Side-chain recognition in a minibinder for a TerB family protein

The target is a TerB family tellurite resistance protein from Portibacter, possibly a single domain of it: MNWNQEEFIAYLLIYASYADGEFSLEERQMILNKVNNDSFHKIMAEYAMDDDDAVKMEKIKAYEGIYYPTSVQKQELMHFVKQLFYSDNVFSDDEQDLWERLREII

The starting design is an 87-residue minibinder: MPETEEERKERVRKELEELAEKVKKILKEKGIELTEEDEKRLKRVSRYAVDFDYDEAKEIFLSALKRQLKKRVPNVDELIETMKEVL

Predicted structure:
């Protein structure tokens, strides 16, 4: 699989959106501000077909290293995730868990 | 009678099941068989796709189908577009 940078961001944000087991229309719209519909549908399908969380995390770690190698770039990436988690003005326990896991690999 | 989110998801799930049966029939008519693993993966995709309205869910499902067939069907993009005309 060869993601461009926007496709990687879509995958990461989709992964983050499912932190509490649900994907909202607000989260969808935030992702669509960064990628087009065709890319979103493609990446959503790939995300759904990856059935193991370890596989998903390995993909995120690999592409984060490619596209966001510097400390400043990693902070920018984590900012996008934080914006997504606060889209409904609530930072849930599941989102906090995922946030800490992402900080360990990003 | 307003539709609950759970009722909406169940409606989309049923629509995706009908889509999957139509797709399987069309592919069989063209000599293409989905493997048991292909069908498991498409069911998994459908479980995620119910979070969207049917128009979006259908596109996600067809994107997954295209990915499953890509190595086995030389003109998979054309096949998918042709199927959309009758789905």
């Amino acid at each position: 699989m060869n993601w461009n940078q926007e496709e990687f961001i879509a995958y990461l944000l989709i992964y983050a959106s499912y932190a509490d087991g649900e994907f909202s229309l607000e989260e969808r719209q935030m992702i669509l501000n960064k990628v087009n519909n065709d890319s979103f549908h493609k990446i959503m399908a790939e995300y759904a077909m990856d059935d193991d969380d370890a596989v998903k995390m390995e993909k995120i770690k690999a592409y984060e290293g490619i596209y966001y190698p510097t400390s400043v770039q990693k902070q920018e990436l984590m900012h996008f995730v934080k914006q997504l988690f606060y889209s409904d003005n609530v930072f849930s326990d599941d989102e906090q868990d995922l946030w800490e896991r992402l900080r360990e690999i990003i | 009678m307003p539709e609950t989110e759970e009722e909406r998801k169940e409606r989309v799930r049923k629509e995706l099941e009908e889509l999957a049966e139509k797709v399987k029939k069309i592919l069989k008519e063209k000599g293409i068989e989905l493997t048991e693993e292909d069908e498991k993966r498409l069911k998994r995709v459908s479980r995620y796709a119910v979070d969207f309205d049917y128009d979006e869910a259908k596109e996600i499902f067809l994107s997954a189908l295209k990915r499953q067939l890509k190595k086995r069907v030389p003109n998979v993009d054309e096949l998918i577009e042709t199927m959309k005309e009758v789905l």

The target site is mostly helical. It offers a nonpolar surface formed by Y18, F23, F40, M44, A45, Y47, A48 and M49, along with polar groups such as R28, H41, K42, E46 and D51. The binder meets it with its second and third helices and the loop between them.

All structures and all verdicts on binding here come from computation, not experiment. Each trial alters the working design, the best so far, which is initially the starting sequence. Substitutions are always in the binder, and the residues they contact belong to the target.

The first trial is E5K + S63Y + R67L. Binder E5 has no steady contact, S63 grazes target H41, K42 and A45, and R67 lies against E46 and M49, forming a salt bridge with E46. The set is predicted to be harmless, with no clear gain, and is not kept. K5 pairs with target E22, Y63 rests on K42 and A45, and L67 retains the packing without the bridge. Gains and losses may cancel.

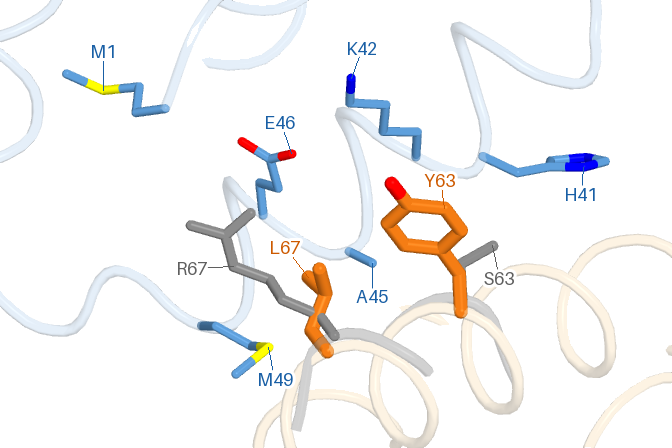
R67L and S63Y near target H41, K42, A45, E46 and M49, with old side chains gray, new ones orange and target residues blue. These views use one predicted model apiece and draw its polar contacts as dashes; a bond that most other predictions lack is treated as absent in the text.

Y48H + F52Y changes two aromatics. Binder Y48 lies on target Y18, M44, Y47 and A48, while F52 touches F23, R28, F40 and M44. The pair is predicted to be very harmful and is dropped. No reliable bound arrangement emerges. Both rings become more polar, which may suit this greasy surface poorly, but their effects cannot be separated.

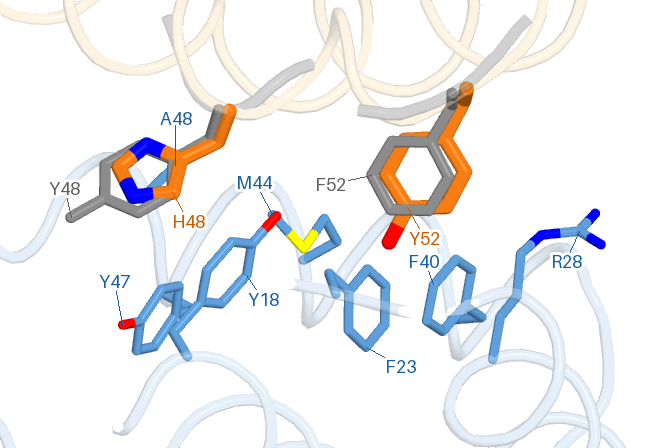
F52Y and Y48H near target Y18, F23, R28, F40, M44 and Y47.

R41M replaces a second-helix arginine that only brushes target M49. It is predicted to be helpful and joins the working design. M41 settles against M49, although binder E56 loses touch with H41 and Q68 loosens from M49. A flexible, uncharged side chain probably covers the exposed methionine better than arginine does.

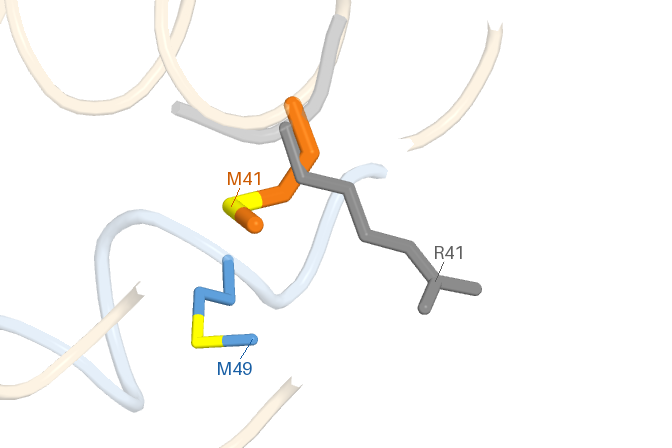
R41M beside target M49.

Y48F + F52L + R67K revisits the two aromatics that share target M44, along with the arginine bridging to E46. The prediction is that it is harmful, so it is set aside. K67 preserves the bridge, but neither F48 nor L52 reaches M44. Less cover over that residue may contribute, though no single substitution can be blamed.

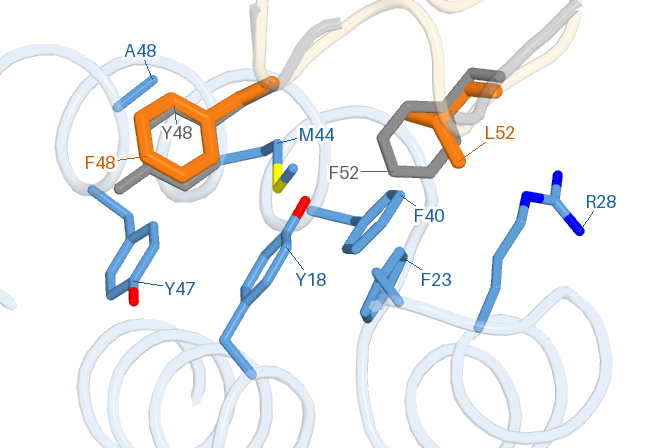
Y48F and F52L near target Y18, F23, F40, M44 and Y47.

In E56R + I60L + Q68R, the outgoing E56 pairs with target R28, I60 sits on H41, M44 and A45, and Q68 grazes M49. This combination is predicted to be severely harmful and is discarded. The model cannot place the binder with confidence. Bringing a positive charge toward R28 and reshaping the side chain at 60 are both plausible causes.

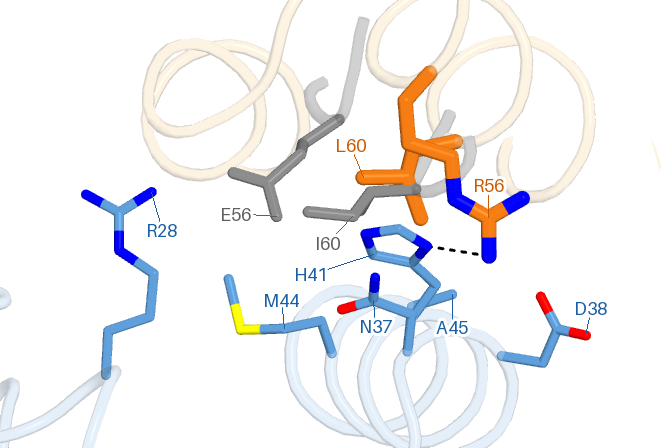
I60L and E56R near target R28, H41, M44 and A45.

A64N enlarges a third-helix alanine that rests against target M49. On its own it is predicted to be very harmful, and alanine stays. With no dependable complex to inspect, the likely explanation is that a larger, polar amide fits badly where the helix approaches the target closely.

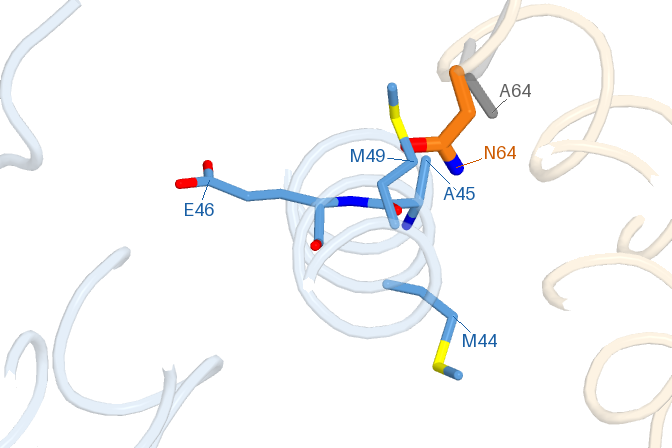
A64N laid onto the earlier design's pose, near target M44, A45, E46 and M49.

Y48F + F52L + I60T alters three binder residues that all touch target M44. It is predicted to be harmful and is not adopted. T60 holds M44 and A45 but loses H41, while F48 and L52 again miss M44. Binder R44 also loses its salt bridge to target D51, suggesting that the disturbance spreads along the interface.

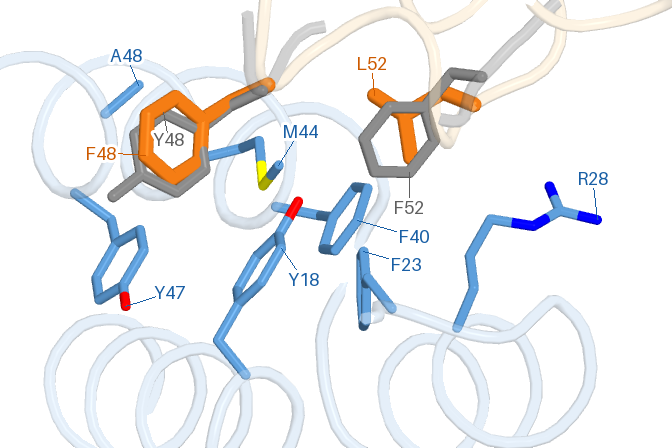
Y48F and F52L near target Y18, F23, R28, F40 and M44.

K9R exchanges a first-helix lysine that forms a salt bridge with target E22 in the working design. The swap is predicted to be harmless but brings no advantage, so lysine remains. R9 hardly reaches E22, which suggests that this outlying charge pair matters little.

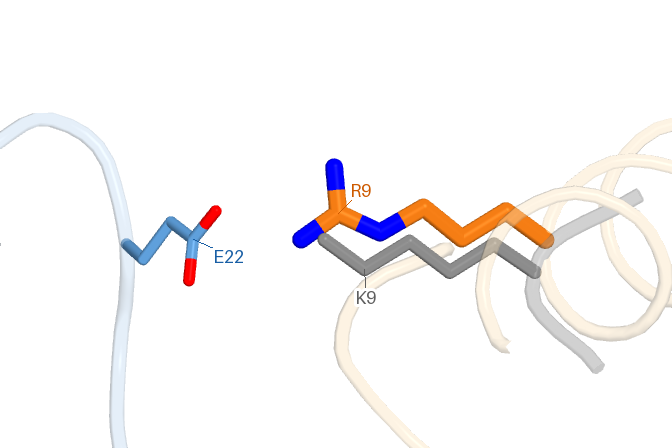
K9R beside target E22.

E56R + I60V + R67E reverses the binder charges paired with target R28 and E46, and shortens the isoleucine on H41, M44 and A45. Predicted to be harmful, it is left behind. V60 keeps the same neighbours, and R56 finds hydrogen bonds to N37 and H41. Both salt bridges vanish, however, and E67 faces the like charge of E46, probably outweighing the new bonds.

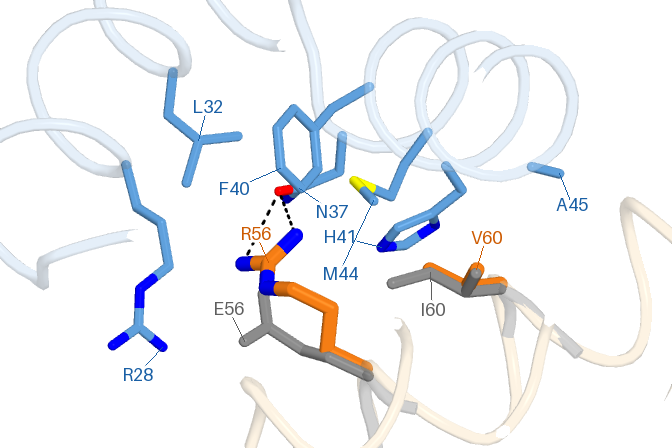
I60V and E56R near target R28, N37, F40, H41, M44 and A45.

V45L + F52Q changes the valine on target A48 and M49 and the loop phenylalanine on F23, R28, F40 and M44. The result is predicted to be strongly harmful, and neither is kept. L45 shifts to A45 and A48. Q52 hydrogen-bonds to R28 and touches F40, and binder Y48 slips off M44. Added bulk at 45 or polarity at 52 could be responsible.

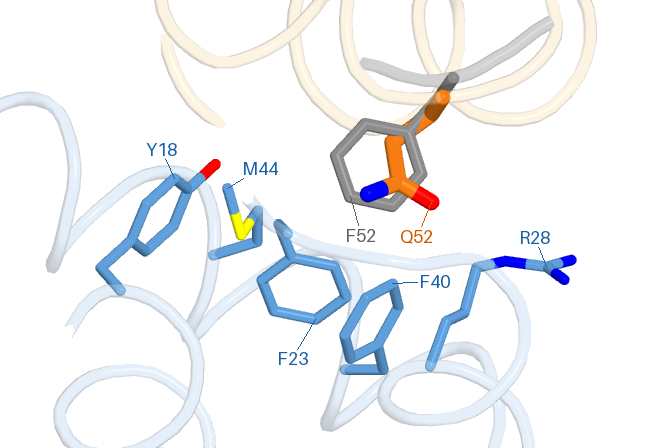
F52Q near target Y18, F23, R28, F40 and M44.

Y48K + E56D + S63Y replaces the tyrosine on target Y18, M44, Y47 and A48, the glutamate paired with R28, and the serine skimming H41, K42 and A45. The trio is predicted to be helpful and becomes the working design. K48 keeps the tyrosine's partners, presumably through its long hydrocarbon stem. D56 trades the R28 bridge for a hydrogen bond to H41, and Y63 lies on K42 and A45 while hydrogen-bonding to E46. The credit cannot be divided, particularly as S63Y earlier belonged to a neutral set.

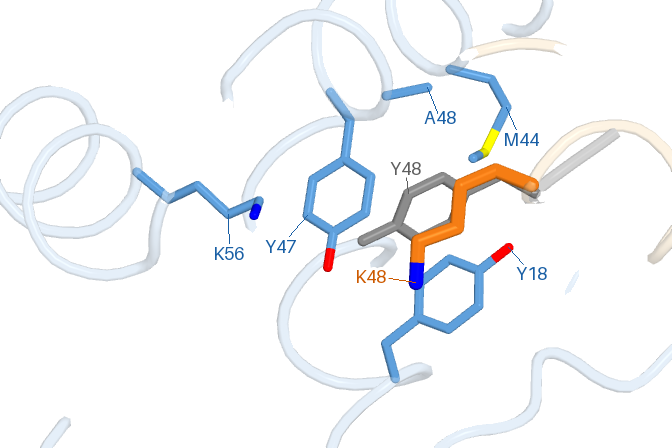
Y48K near target Y18, M44, Y47, A48 and K56.

D56E + A64G lengthens the aspartate bonded to target H41 and trims the alanine on M49. Together they are predicted to be helpful, and both are carried forward. E56 now reaches R28 as well as H41. G64 makes little contact itself, but binder R44 and V45 gain packing against M49, and Y63 moves from A45 to H41. The restored salt bridge, a closer fit around M49, or both may explain the gain.

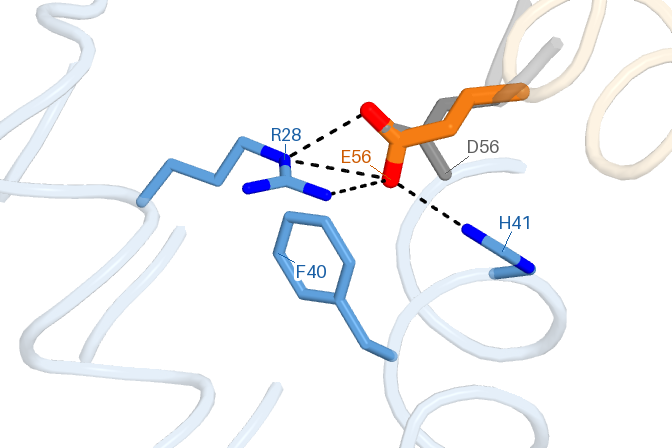
D56E near target R28, F40 and H41.

R44N replaces an arginine that lies against target M49 and D51, hydrogen-bonds to the M49 backbone and forms a salt bridge with D51. The substitution is predicted to be harmful, so arginine is retained. N44 manages only a hydrogen bond to D51, apparently lacking the reach and charge to serve both partners.

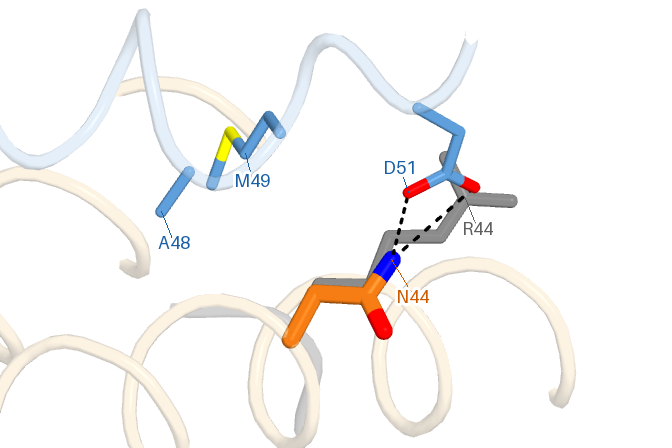
R44N near target A48, M49 and D51.

K48I changes the lysine, which by now rests on target Y18 and A48. It is predicted to be very harmful and is rejected. I48 keeps both neighbours and adds M44, so the contacts do not explain the loss. Its branched shape or missing charge may matter.

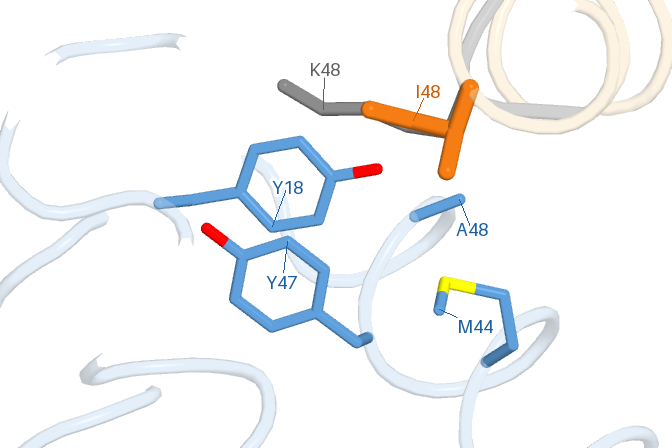
K48I near target Y18, M44, Y47 and A48.

R44E + K48F replaces the arginine on target M49 and D51 together with the lysine on Y18 and A48. This pair is predicted to be highly harmful and goes no further. F48 spreads over Y18, M44, Y47 and A48, but E44 only grazes A48, and binder E56 loses its bond to H41. An acid at 44 is probably unwelcome near target D51, though F48 may share the blame.

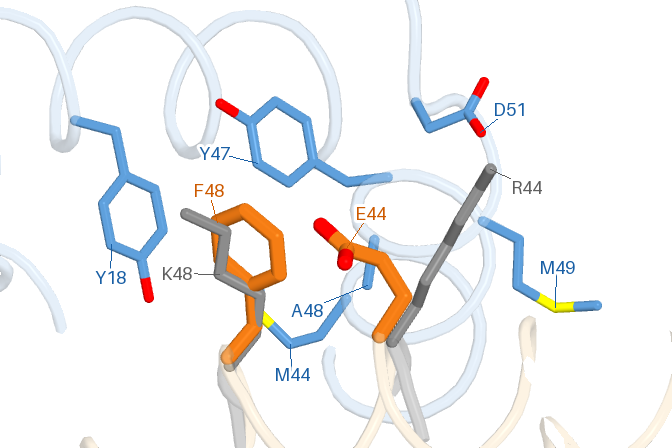
K48F and R44E near target Y18, M44, Y47, A48, M49 and D51.

F52V shrinks the loop residue that touches target F23, R28, F40 and M44. It is predicted to be harmless, and without a gain the working design keeps phenylalanine. V52 touches only F40, while binder E56 rests more closely on H41. The ring thus seems dispensable in this design, which cautions against blaming the earlier losses on its missing contacts alone.

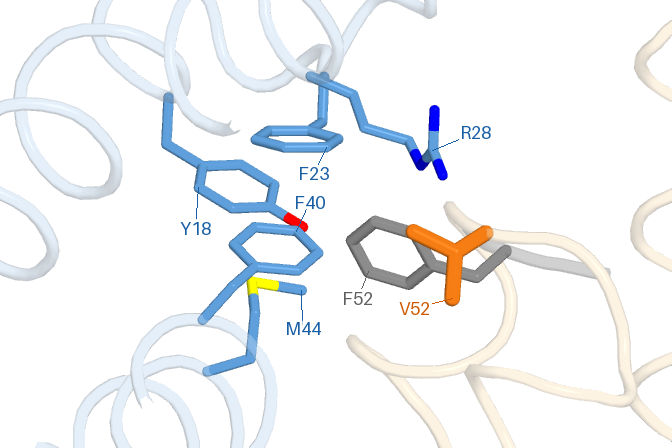
F52V near target Y18, F23, R28, F40 and M44.

F52E + E56L + R67Y replaces that same phenylalanine, the glutamate holding target R28 and H41, and the arginine on E46 and M49. A large harmful effect is predicted, and the set is dropped. E52 takes over the bridge to R28, L56 merely leans on H41, and Y67 keeps only M49. One new charge pair seems a poor return for two lost ones and an acid beside a nonpolar patch.

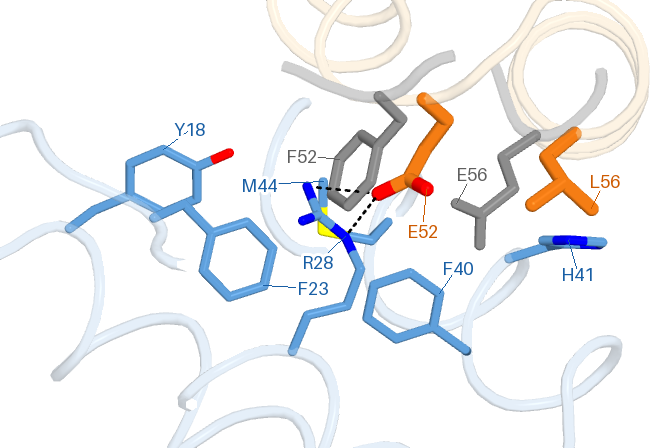
F52E and E56L near target F23, R28, F40, H41 and M44.

R44K + K48R + E59F exchanges the arginine on target M49 and D51, the lysine on Y18 and A48, and a glutamate lying against H41. It is predicted to be harmful and is not taken up. R48 adds M44, and F59 stays on H41. K44 keeps the salt bridge but loses both the packing and the backbone bond, hinting that charge alone cannot replace arginine.

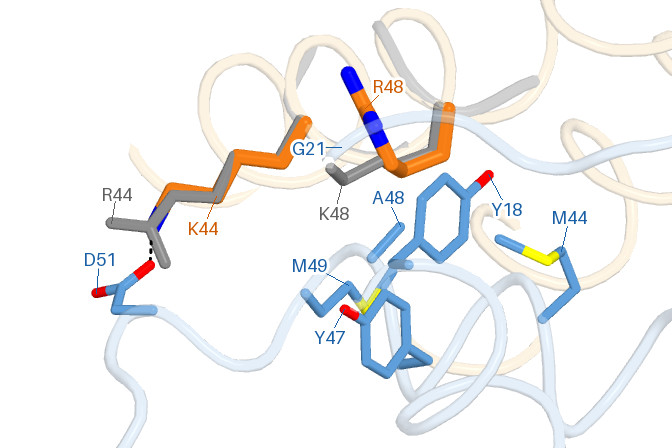
K48R and R44K near target Y18, M44, A48, M49 and D51.

I60G + R67H removes the side chain on target H41, M44 and A45 and replaces the arginine paired with E46. The pair is predicted to be severely harmful and is discarded. G60 scarcely meets the target, H67 touches only M49, and binder E56 and Y63 both lose H41. Glycine probably leaves a central hollow and may weaken the helix, although the lost bridge could also contribute.

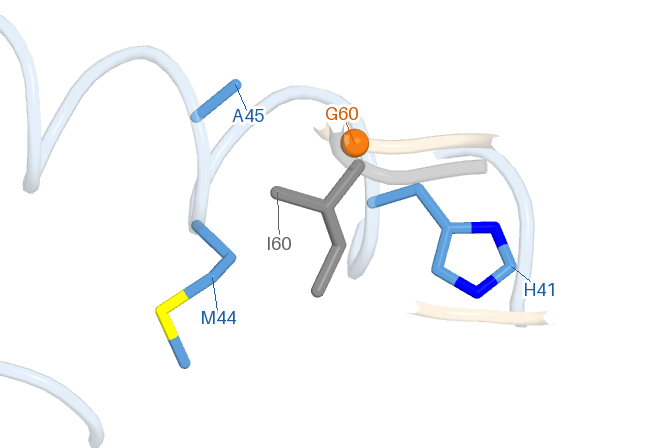
I60G near target H41, M44 and A45.

The best design overall carries R41M + Y48K + S63Y + A64G, with position 56 back at glutamate. It has a confidently modelled interface and is predicted to bind far better than the start: MPETEEERKERVRKELEELAEKVKKILKEKGIELTEEDEKMLKRVSRKAVDFDYDEAKEIFLYGLKRQLKKRVPNVDELIETMKEVL

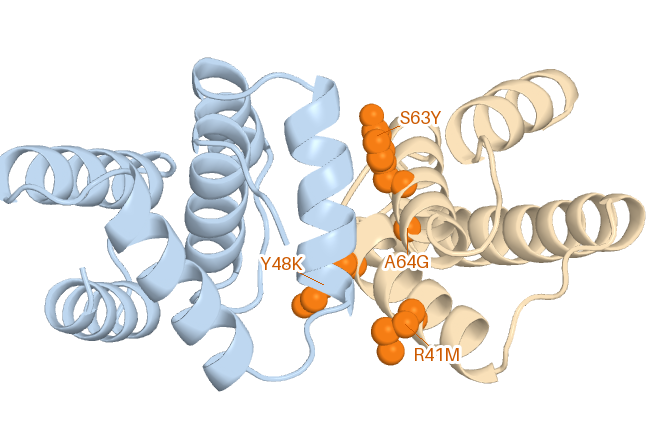
The final complex, with the target pale blue, the binder pale orange and side chains that differ from the start shown as orange spheres.

The predictions favor a binder that covers the target's nonpolar helix face closely and meets the surrounding charges with long side chains. Binder M41 and V45 gather around target M49, and I60 covers H41, M44 and A45. Every set that changes I60 fares worse, though none isolates it. Position 64 suits glycine or alanine. Position 52 accepts nonpolar phenylalanine or valine, whereas polar replacements appear only in losing sets.

Among the charged positions, the predictions favor arginine at 44 for target D51 and the M49 backbone, and glutamate at 56 for R28 and H41. Binder R67 pairs with E46 but has weaker support, since a set containing leucine there is tolerated. The best design also has lysine at 48, on target Y18 and A48, and tyrosine at 63, on H41 and K42. The changes to avoid are asparagine at 44 or 64, isoleucine at 48 and, less certainly, charge reversals at 44, 56 and 67.